Nanobody mutations against the bovine Sam50 POTRA domain

An arginine projects from a helix in this target site, with hydrophobic side chains beside it and a beta-strand edge close by. The target is the POTRA domain of bovine sorting and assembly machinery component 50 homolog (Sam50), and the binder is a nanobody. All structures here are computed, as is every verdict on whether a mutation strengthens, weakens or maintains binding; nothing is measured.

Target sequence: VVVQHVHFDGLGRTKDDIIMYEIRDVFKAKNLIEVMRKSHEAREKLLRLGIFRQVDVLIDTCQGDDALPNGLDVTFEVTEL

Starting nanobody: QVQLQESGGGLVQAGGSLRLSCAASGRPISDFDNGWFRQAPGKEREFVAAIDRRDGSTNYADSVKGRFTISRDNAKNTVYLQMNSLKPEDTAVYYCAALGYDSKYTYRNYWGQGTQVTVSS

The two are predicted to dock like this:
């Protein structure tokens, strides 16, 4: 599998650079077990930033024109403080 | 967005060296964390090396630490992978990657087409 995209749902004021640093290890995952583990680690890192009340993780197959057969998308659903 | 083109692959004897290049166009490489991945036949694509867009710090897979060096030249819009002390198990297609935003809410790796590296014993 390959992680193709990471999406954020619920962002408002947060700067893109600060959150990319916390989630970029998700893109290093080489199999589904690693995708799950690294996504949960990223969730913890996001919560430790202290700017989110809630962070939830959704893992799904990649959809759209650039989707690969083995592509995954990871969505972080966030609520800002 | 950004287009990436790898070059510098080829056939090399074990113990030898190669330098891969990844030329970028469309956006500056300074917008991205830059990296290299590789894929051997029958295996999953695996992380090799990355360089942080902000402070230039580097990160390597354990299997290549001490042998491979990632670098970049912002003026040439190019990322490099210096591969020393090559082993047959380094044989793979090597992909350049640029990790950055596609939109405010979406981050992705942009990939090159890959360059073949073959290390003979």
């Amino acid at each position: 599998v390959v992680v193709q995209h990471v999406h954020f749902d619920g962002l408002g004021r947060t700067k893109d650079d600060i959150i990319m640093y916390e989630i970029r290890d998700v893109f290093k995952a080489k199999n589904l077990i690693e995708v799950m583990r690294k996504s949960h680690e990223a969730r913890e890192k996001l919560l430790r930033l202290g700017i989110f009340r809630q962070v939830d993780v959704l893992i799904d197959t990649c959809q759209g024109d650039d989707a690969l057969p083995n592509g995954l998308d990871v969505t972080f659903e966030v609520t800002e403080l | 967005q950004v287009q990436l083109q790898e070059s510098g692959g080829g056939l090399v004897q074990a113990g030898g060296s190669l330098r891969l290049s990844c030329a970028a166009s469309g956006r500056p490489i300074s917008d991205f964390d830059n990296g290299w991945f590789r894929q051997a036949p029958g295996k999953e694509r695996e992380f090799v090396a990355a360089i942080d867009r902000r402070d230039g710090s580097t990160n390597y897979a354990d299997s290549v630490k001490g042998r491979f060096t990632i670098s970049r030249d912002n003026a040439k819009n190019t990322v490099y992978l210096q591969m020393n002390s090559l082993k047959p198990e380094d044989t793979a297609v090597y992909y350049c990657a640029a990790l950055g935003y596609d939109s405010k809410y979406t981050y992705r790796n942009y990939w090159g087409q890959g360059t073949q590296v073959t290390v003979s014993s």

Numbering runs sequentially along each chain, not by an antibody scheme. At the start, the nanobody's D33 (CDR1) and D52 (CDR2) form salt bridges with that arginine, target R24. In CDR3, Y105 and Y107 pair backbone to backbone with target F8 and V6, while L99 rests against target R24 and F27. Mutations are always in the nanobody, and each round builds on the best design so far.

1. The R53->S + Y107->N variant shows reduced predicted binding. In CDR2, R53 gives up a salt bridge with target D17, and serine hydrogen-bonds to target R24 instead. Y107 lies against the target's F8, I19, M20, I23 and F27, but the smaller, polar asparagine reaches only I23 and F27. The pose shifts, and the nanobody's D52 loses its salt bridge. Lost charge pairing and poorer hydrophobic packing could both contribute, and neither mutation is kept.

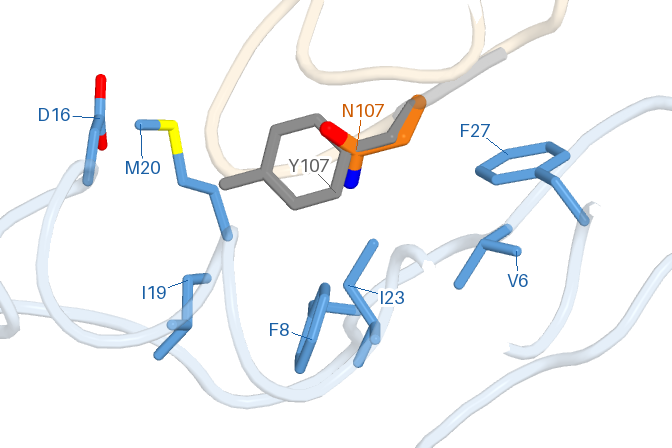
Y107->N near target F8, I19, M20, I23 and F27, with the old side chain gray, the new one orange and target residues blue. Each close-up shows one of several predicted models, with close polar atoms joined by dashes; the description keeps to bonds found in a majority of the models.

2. Relative to the best design so far, K104->R + Y107->F seems to leave modelled complex formation about the same. In CDR3, K104 only grazes target G12, and arginine finds no stable partner. F107 keeps the backbone pairing and hydrophobic contacts, packing against target D16 where the tyrosine hydrogen-bonds to its backbone. The hydroxyl looks dispensable, though the two mutations could mask each other. The starting design stays.

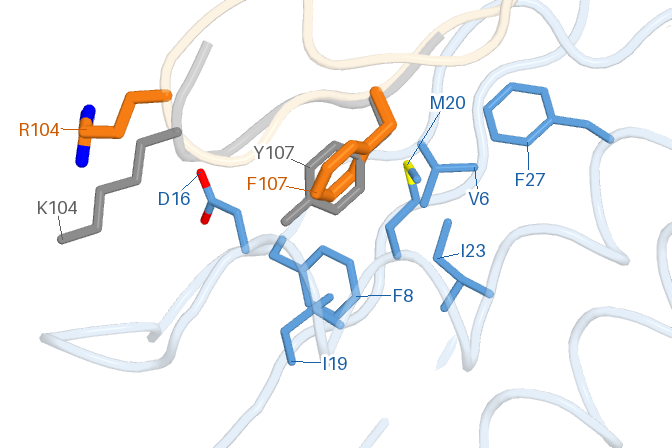
Y107->F + K104->R, with target V6, F8, D16, I19, M20, I23 and F27.

3. For the G100->S variant, predicted binding probably deteriorates. This CDR3 glycine just brushes target M20, and serine makes no lasting contact, so the contacts explain little. The loop may need glycine's small size or backbone freedom here. G100 stays.

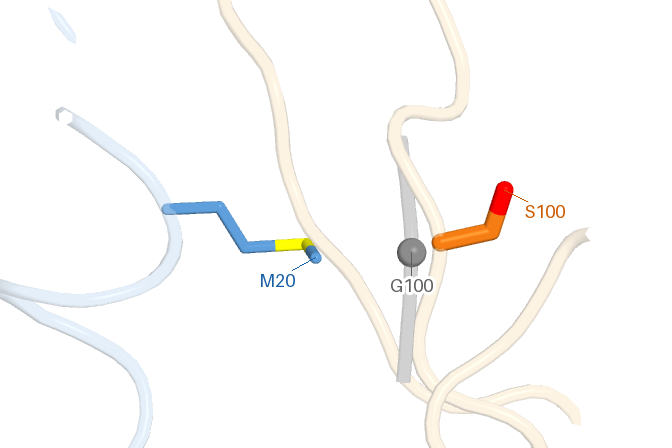
G100->S beside target M20.

4. Consider D52->F + L99->P + Y105->E, which is predicted to worsen binding greatly. No reliable pose emerges, so only the old contacts can guide us. Phenylalanine cannot replace D52's salt bridge with target R24. Proline constrains the backbone where L99 packs against target R24 and F27, and glutamate puts a charge where Y105 meets target L11. Any of these could be responsible, and all are discarded.

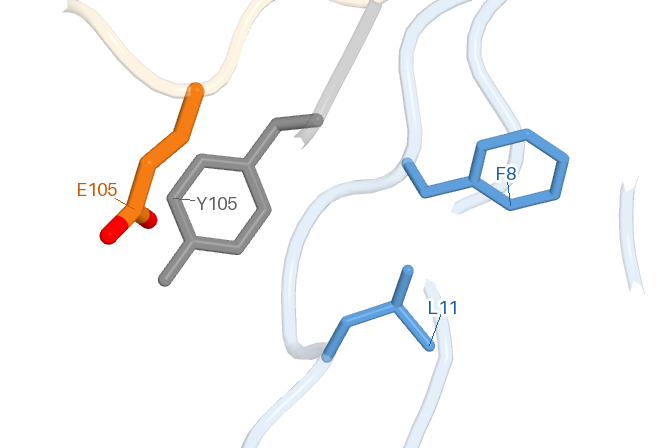
Y105->E with target F8 and L11.

5. The R54->L + N59->L + L99->F variant shows sharply reduced predicted binding. The complex cannot be modelled with confidence. In CDR2, R54 originally lies against target Y21, and N59 makes a hydrogen bond to target K28 that a leucine side chain cannot supply. Phenylalanine may also be too bulky for L99's place by target R24 and F27. The causes cannot be separated, and nothing carries forward.

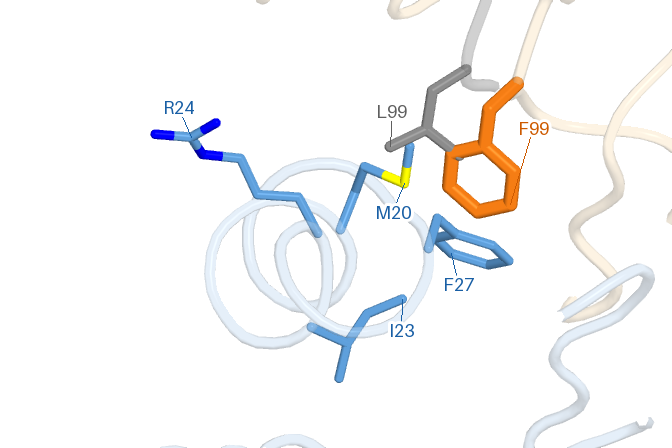
L99->F with target M20, I23, R24 and F27.

6. Against the best design so far, K104->Q seems to leave predicted complex formation unaffected. A glancing contact with target G12 becomes an equally light one with target H7. Nearby, the nanobody's Y101 and Y105 pick up packing against target D16 and F8, without evident benefit. The positive charge at 104 appears to matter little, and the mutation is not adopted.

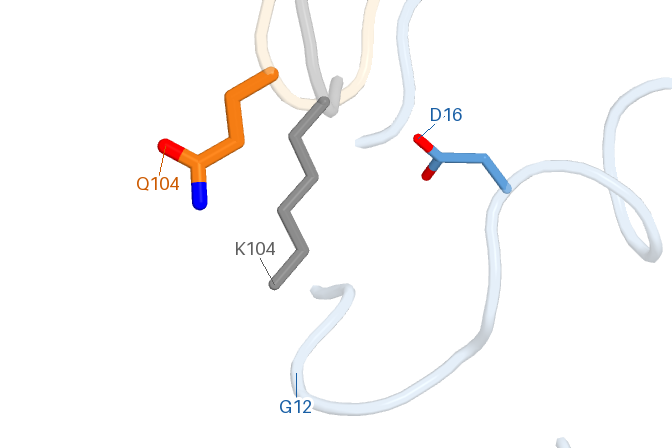
K104->Q with target G12 and D16.

7. For the Y105->S + R108->S + N109->Q variant, all in CDR3, predicted binding probably improves. S105 loses the packing on target L11 but keeps the backbone pairing with target F8. S108 gives up a salt bridge with target D66 and sits only loosely against the target. Where N109 hardly reaches target Q4 and F27, Q109 pairs with Q4's backbone, hydrogen-bonds to F27's backbone and packs against that residue. Framework F37 and E44 also gain contacts with target K28 and N31, respectively. Longer strand pairing plausibly outweighs the losses, although no mutation is isolated. All three carry forward.

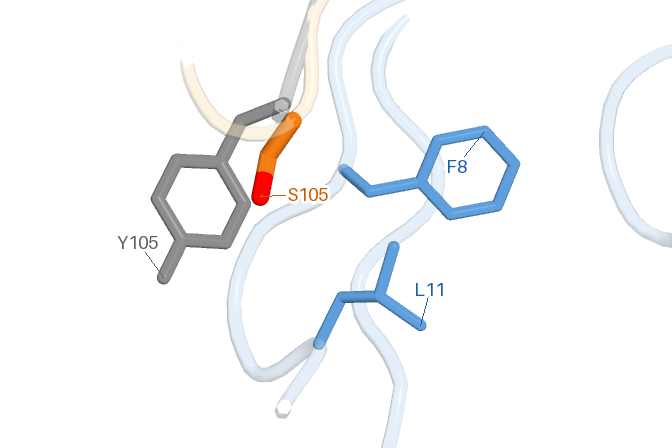
Y105->S with target F8 and L11.

8. Consider D52->N + Q109->R, which is expected to weaken binding severely. Neutral N52 hardly contacts target R24, so that salt bridge is gone. R109 preserves the glutamine's contacts and adds a hydrogen bond to the backbone of target V3, but the framework contacts with target K28 and N31 disappear. The missing charge at 52 is my main suspect, though R109 may share the blame. The round 7 design stays.

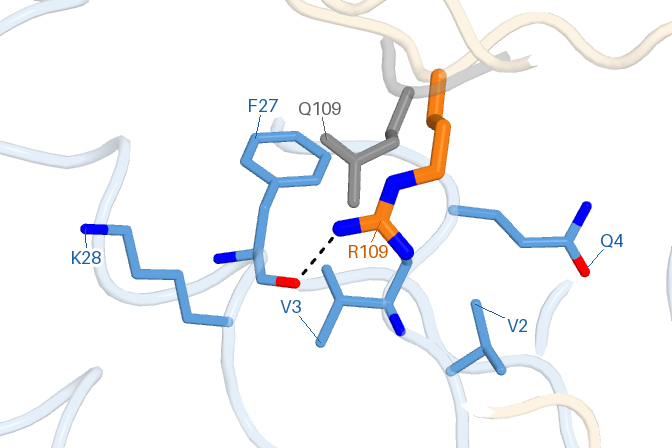
Q109->R with target V2, V3, Q4, F27 and K28.

9. The R54->G + G100->S variant shows much weaker predicted binding. It has no dependable pose. In the best design so far, R54 forms a salt bridge with target D17, which glycine cannot do, and G100 lies close to target M20. G100->S is already unfavorable alone in round 3, so the loss cannot be assigned to position 54 alone. Both are dropped.

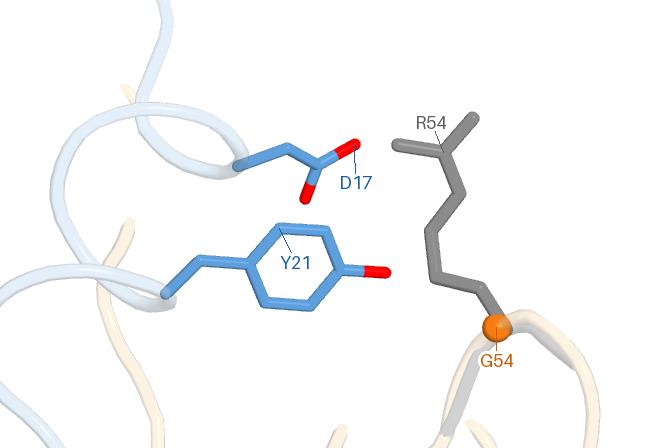
R54->G with target D17 and Y21, the variant laid onto the earlier design's pose.

10. Relative to the best design so far, R53->W + S105->Y + Q109->N seems to disfavor the modelled complex. Tryptophan packs against target D17 and M20 but cannot reproduce R53's salt bridges with target D16 and D17. Y105 regains contact with target L11, while the shorter N109 keeps the pairing with target Q4 but loses the hydrogen bond to target F27. The added aromatic packing apparently fails to make up for the lost polar contacts, and the set is not kept.

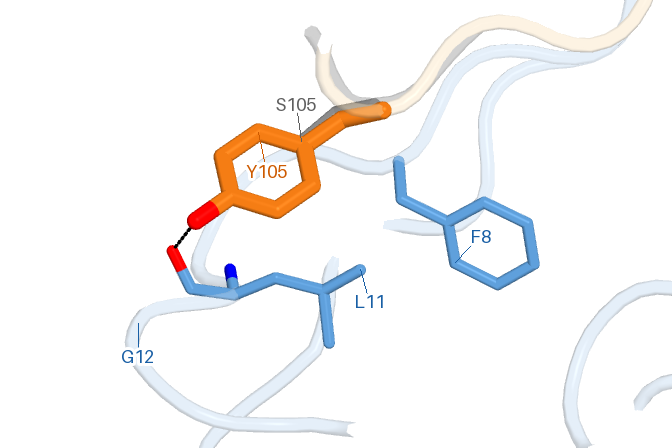
S105->Y with target F8, L11 and G12.

11. For the R54->M + L99->G variant, predicted binding probably deteriorates a great deal. The model cannot place the nanobody reliably. Methionine removes the charge facing target D17, and glycine removes the side chain covering target M20, R24 and F27. An unfilled space at 99 is a plausible cause, but both mutations may contribute. Neither carries forward.

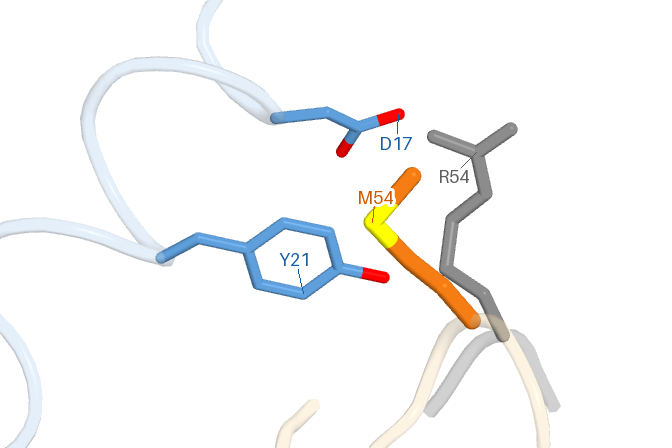
R54->M with target D17 and Y21, the variant overlaid on the earlier design's pose.

12. Consider S108->V, which tends to leave predicted binding alone. Serine only skims target Q4, H5 and F27, whereas valine packs against H5. Valine generally suits a beta strand, but this small extra contact appears to add little. S108 stays.

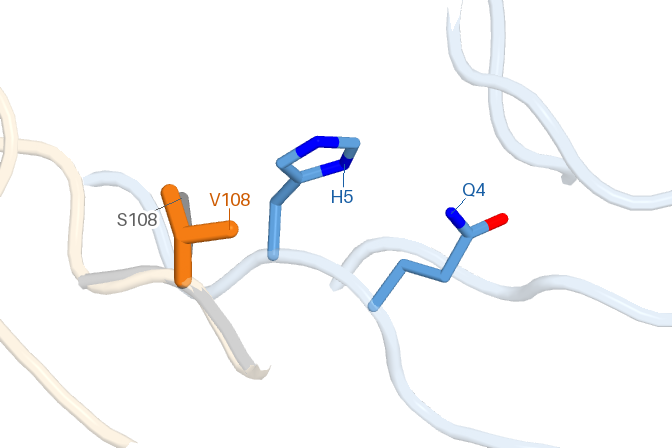
S108->V with target Q4 and H5.

13. The R54->N + S103->G variant shows improved predicted binding. N54 replaces the salt bridge to target D17 with hydrogen bonds to target D17 and Y21, so position 54 evidently need not be charged. Position 103 in CDR3 has no stable target contact before or after, though glycine might ease the loop's turn. The credit belongs to the pair, and both carry forward.

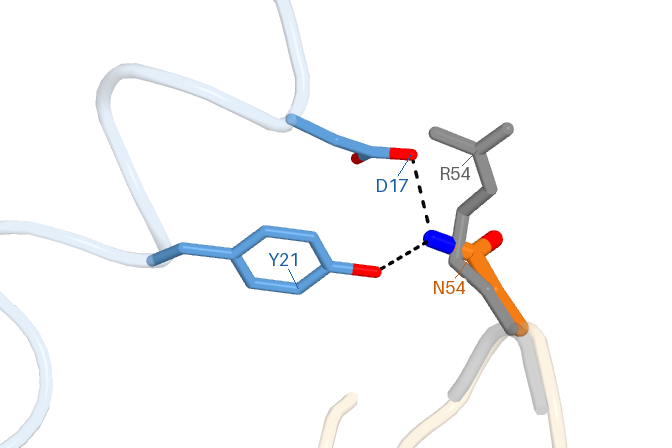
R54->N with target D17 and Y21.

14. Compared with the best design so far, G100->K seems to strongly disfavor predicted complex formation. Glycine's light contact with target M20 gives way to a model with no trustworthy pose. Since both small serine and long lysine fare badly here, a lack of room or a need for glycine's backbone angles is a reasonable inference. G100 is retained.

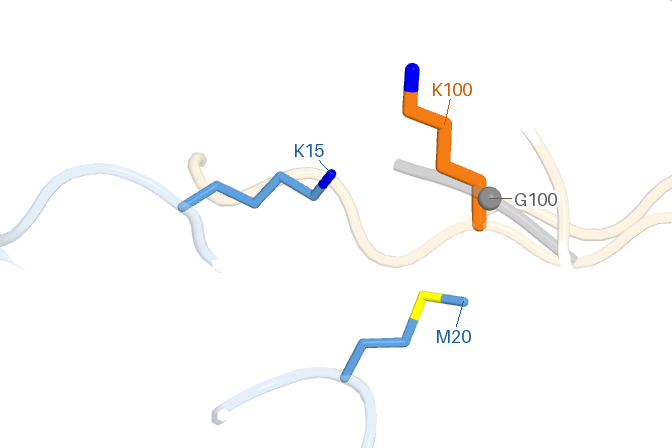
G100->K with target K15 and M20, the variant superposed on the earlier design's pose.

15. For the Y107->F variant, predicted binding probably improves. The ring keeps its contacts with target F8, I19, M20, I23 and F27 and adds packing against target D16, while the backbone still pairs with target V6. In this background the tyrosine shows no hydrogen bond to D16, so removing its hydroxyl may avoid burying an unsatisfied polar group. That, or the accompanying K104->R, could explain the neutral result in round 2. F107 carries forward.

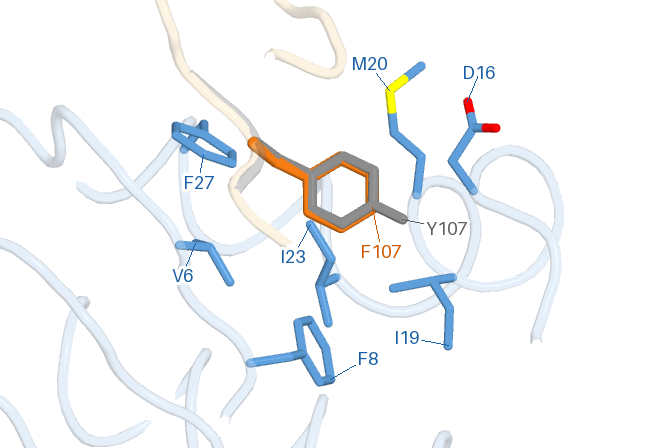
Y107->F with target V6, F8, D16, I19, M20, I23 and F27.

16. Consider D33->Q + N59->W, which tends to worsen predicted binding. D33's salt bridge with target R24 becomes a neutral hydrogen bond, and its packing against target M20 is lost. W59 leans on R24 but forfeits the hydrogen bond to target K28. These basic target residues seem to prefer the original acidic and polar partners, though the effects are not separated. Neither mutation is kept.

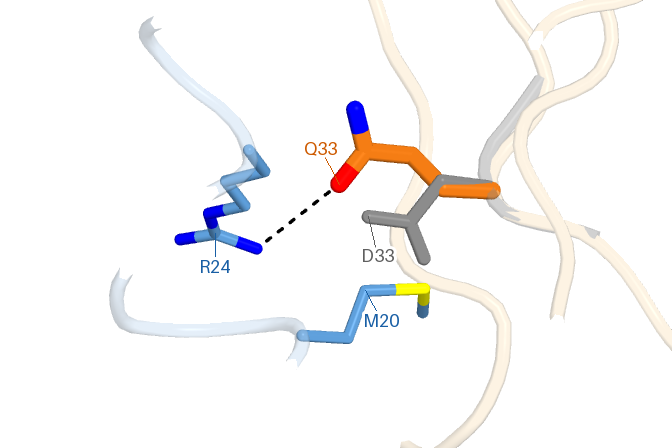
D33->Q with target M20 and R24.

17. The R53->N + S105->D + F107->L variant shows greatly reduced predicted binding. N53 loses the salt bridges with target D16 and D17. D105 still pairs with the backbone of target F8 but no longer packs against it. L107 reaches target M20, I23 and F27 while missing F8, D16 and I19, and several framework contacts also go. Strand pairing survives, suggesting that it is not enough without the side-chain contacts. The set is discarded.

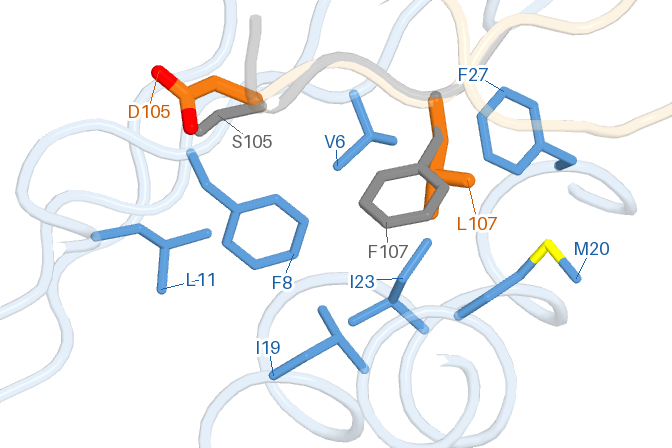
F107->L + S105->D with target V6, F8, L11, I19, M20, I23 and F27.

The best design overall comes from round 15 and carries R54->N + S103->G + Y105->S + Y107->F + R108->S + N109->Q. Its predicted binding is far better than the starting design's, and its interface is modelled with confidence.

Final nanobody: QVQLQESGGGLVQAGGSLRLSCAASGRPISDFDNGWFRQAPGKEREFVAAIDRNDGSTNYADSVKGRFTISRDNAKNTVYLQMNSLKPEDTAVYYCAALGYDGKSTFSQYWGQGTQVTVSS

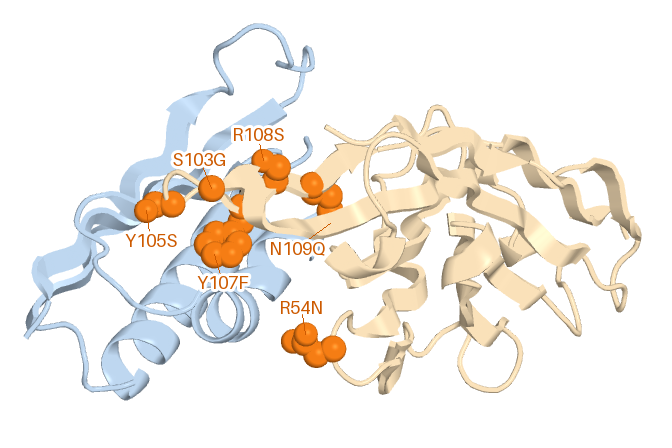
The whole final complex, with the target pale blue, the nanobody pale orange and side chains that differ from the start as orange spheres.

For this target, the predictions favor a CDR3 that runs along the exposed strand, with nanobody positions 105, 107 and 109 pairing with the backbone of target F8, V6 and Q4. Position 107 does best with phenylalanine, spanning target F8, I19, M20, I23 and F27. Leucine at 99 covers the neighboring hydrophobic surface, glutamine at 109 reaches target F27's backbone, and serine suffices at 105.

Along the helices, the predictions favor complementary charge and hydrogen bonding: aspartates at nanobody positions 33 and 52 for target R24, arginine at 53 for target D16 and D17, and asparagines at 54 and 59 for target D17 and K28. Framework F37, E44 and F47 complete the interface around target K28, K30 and N31. Positions 104 and 108 look tolerant.

The clearest thing to avoid is replacing G100. The predictions also disfavor neutralizing 33, 52 or 53, replacing L99, or putting a smaller, nonaromatic side chain at 107, although that evidence comes from combined mutations.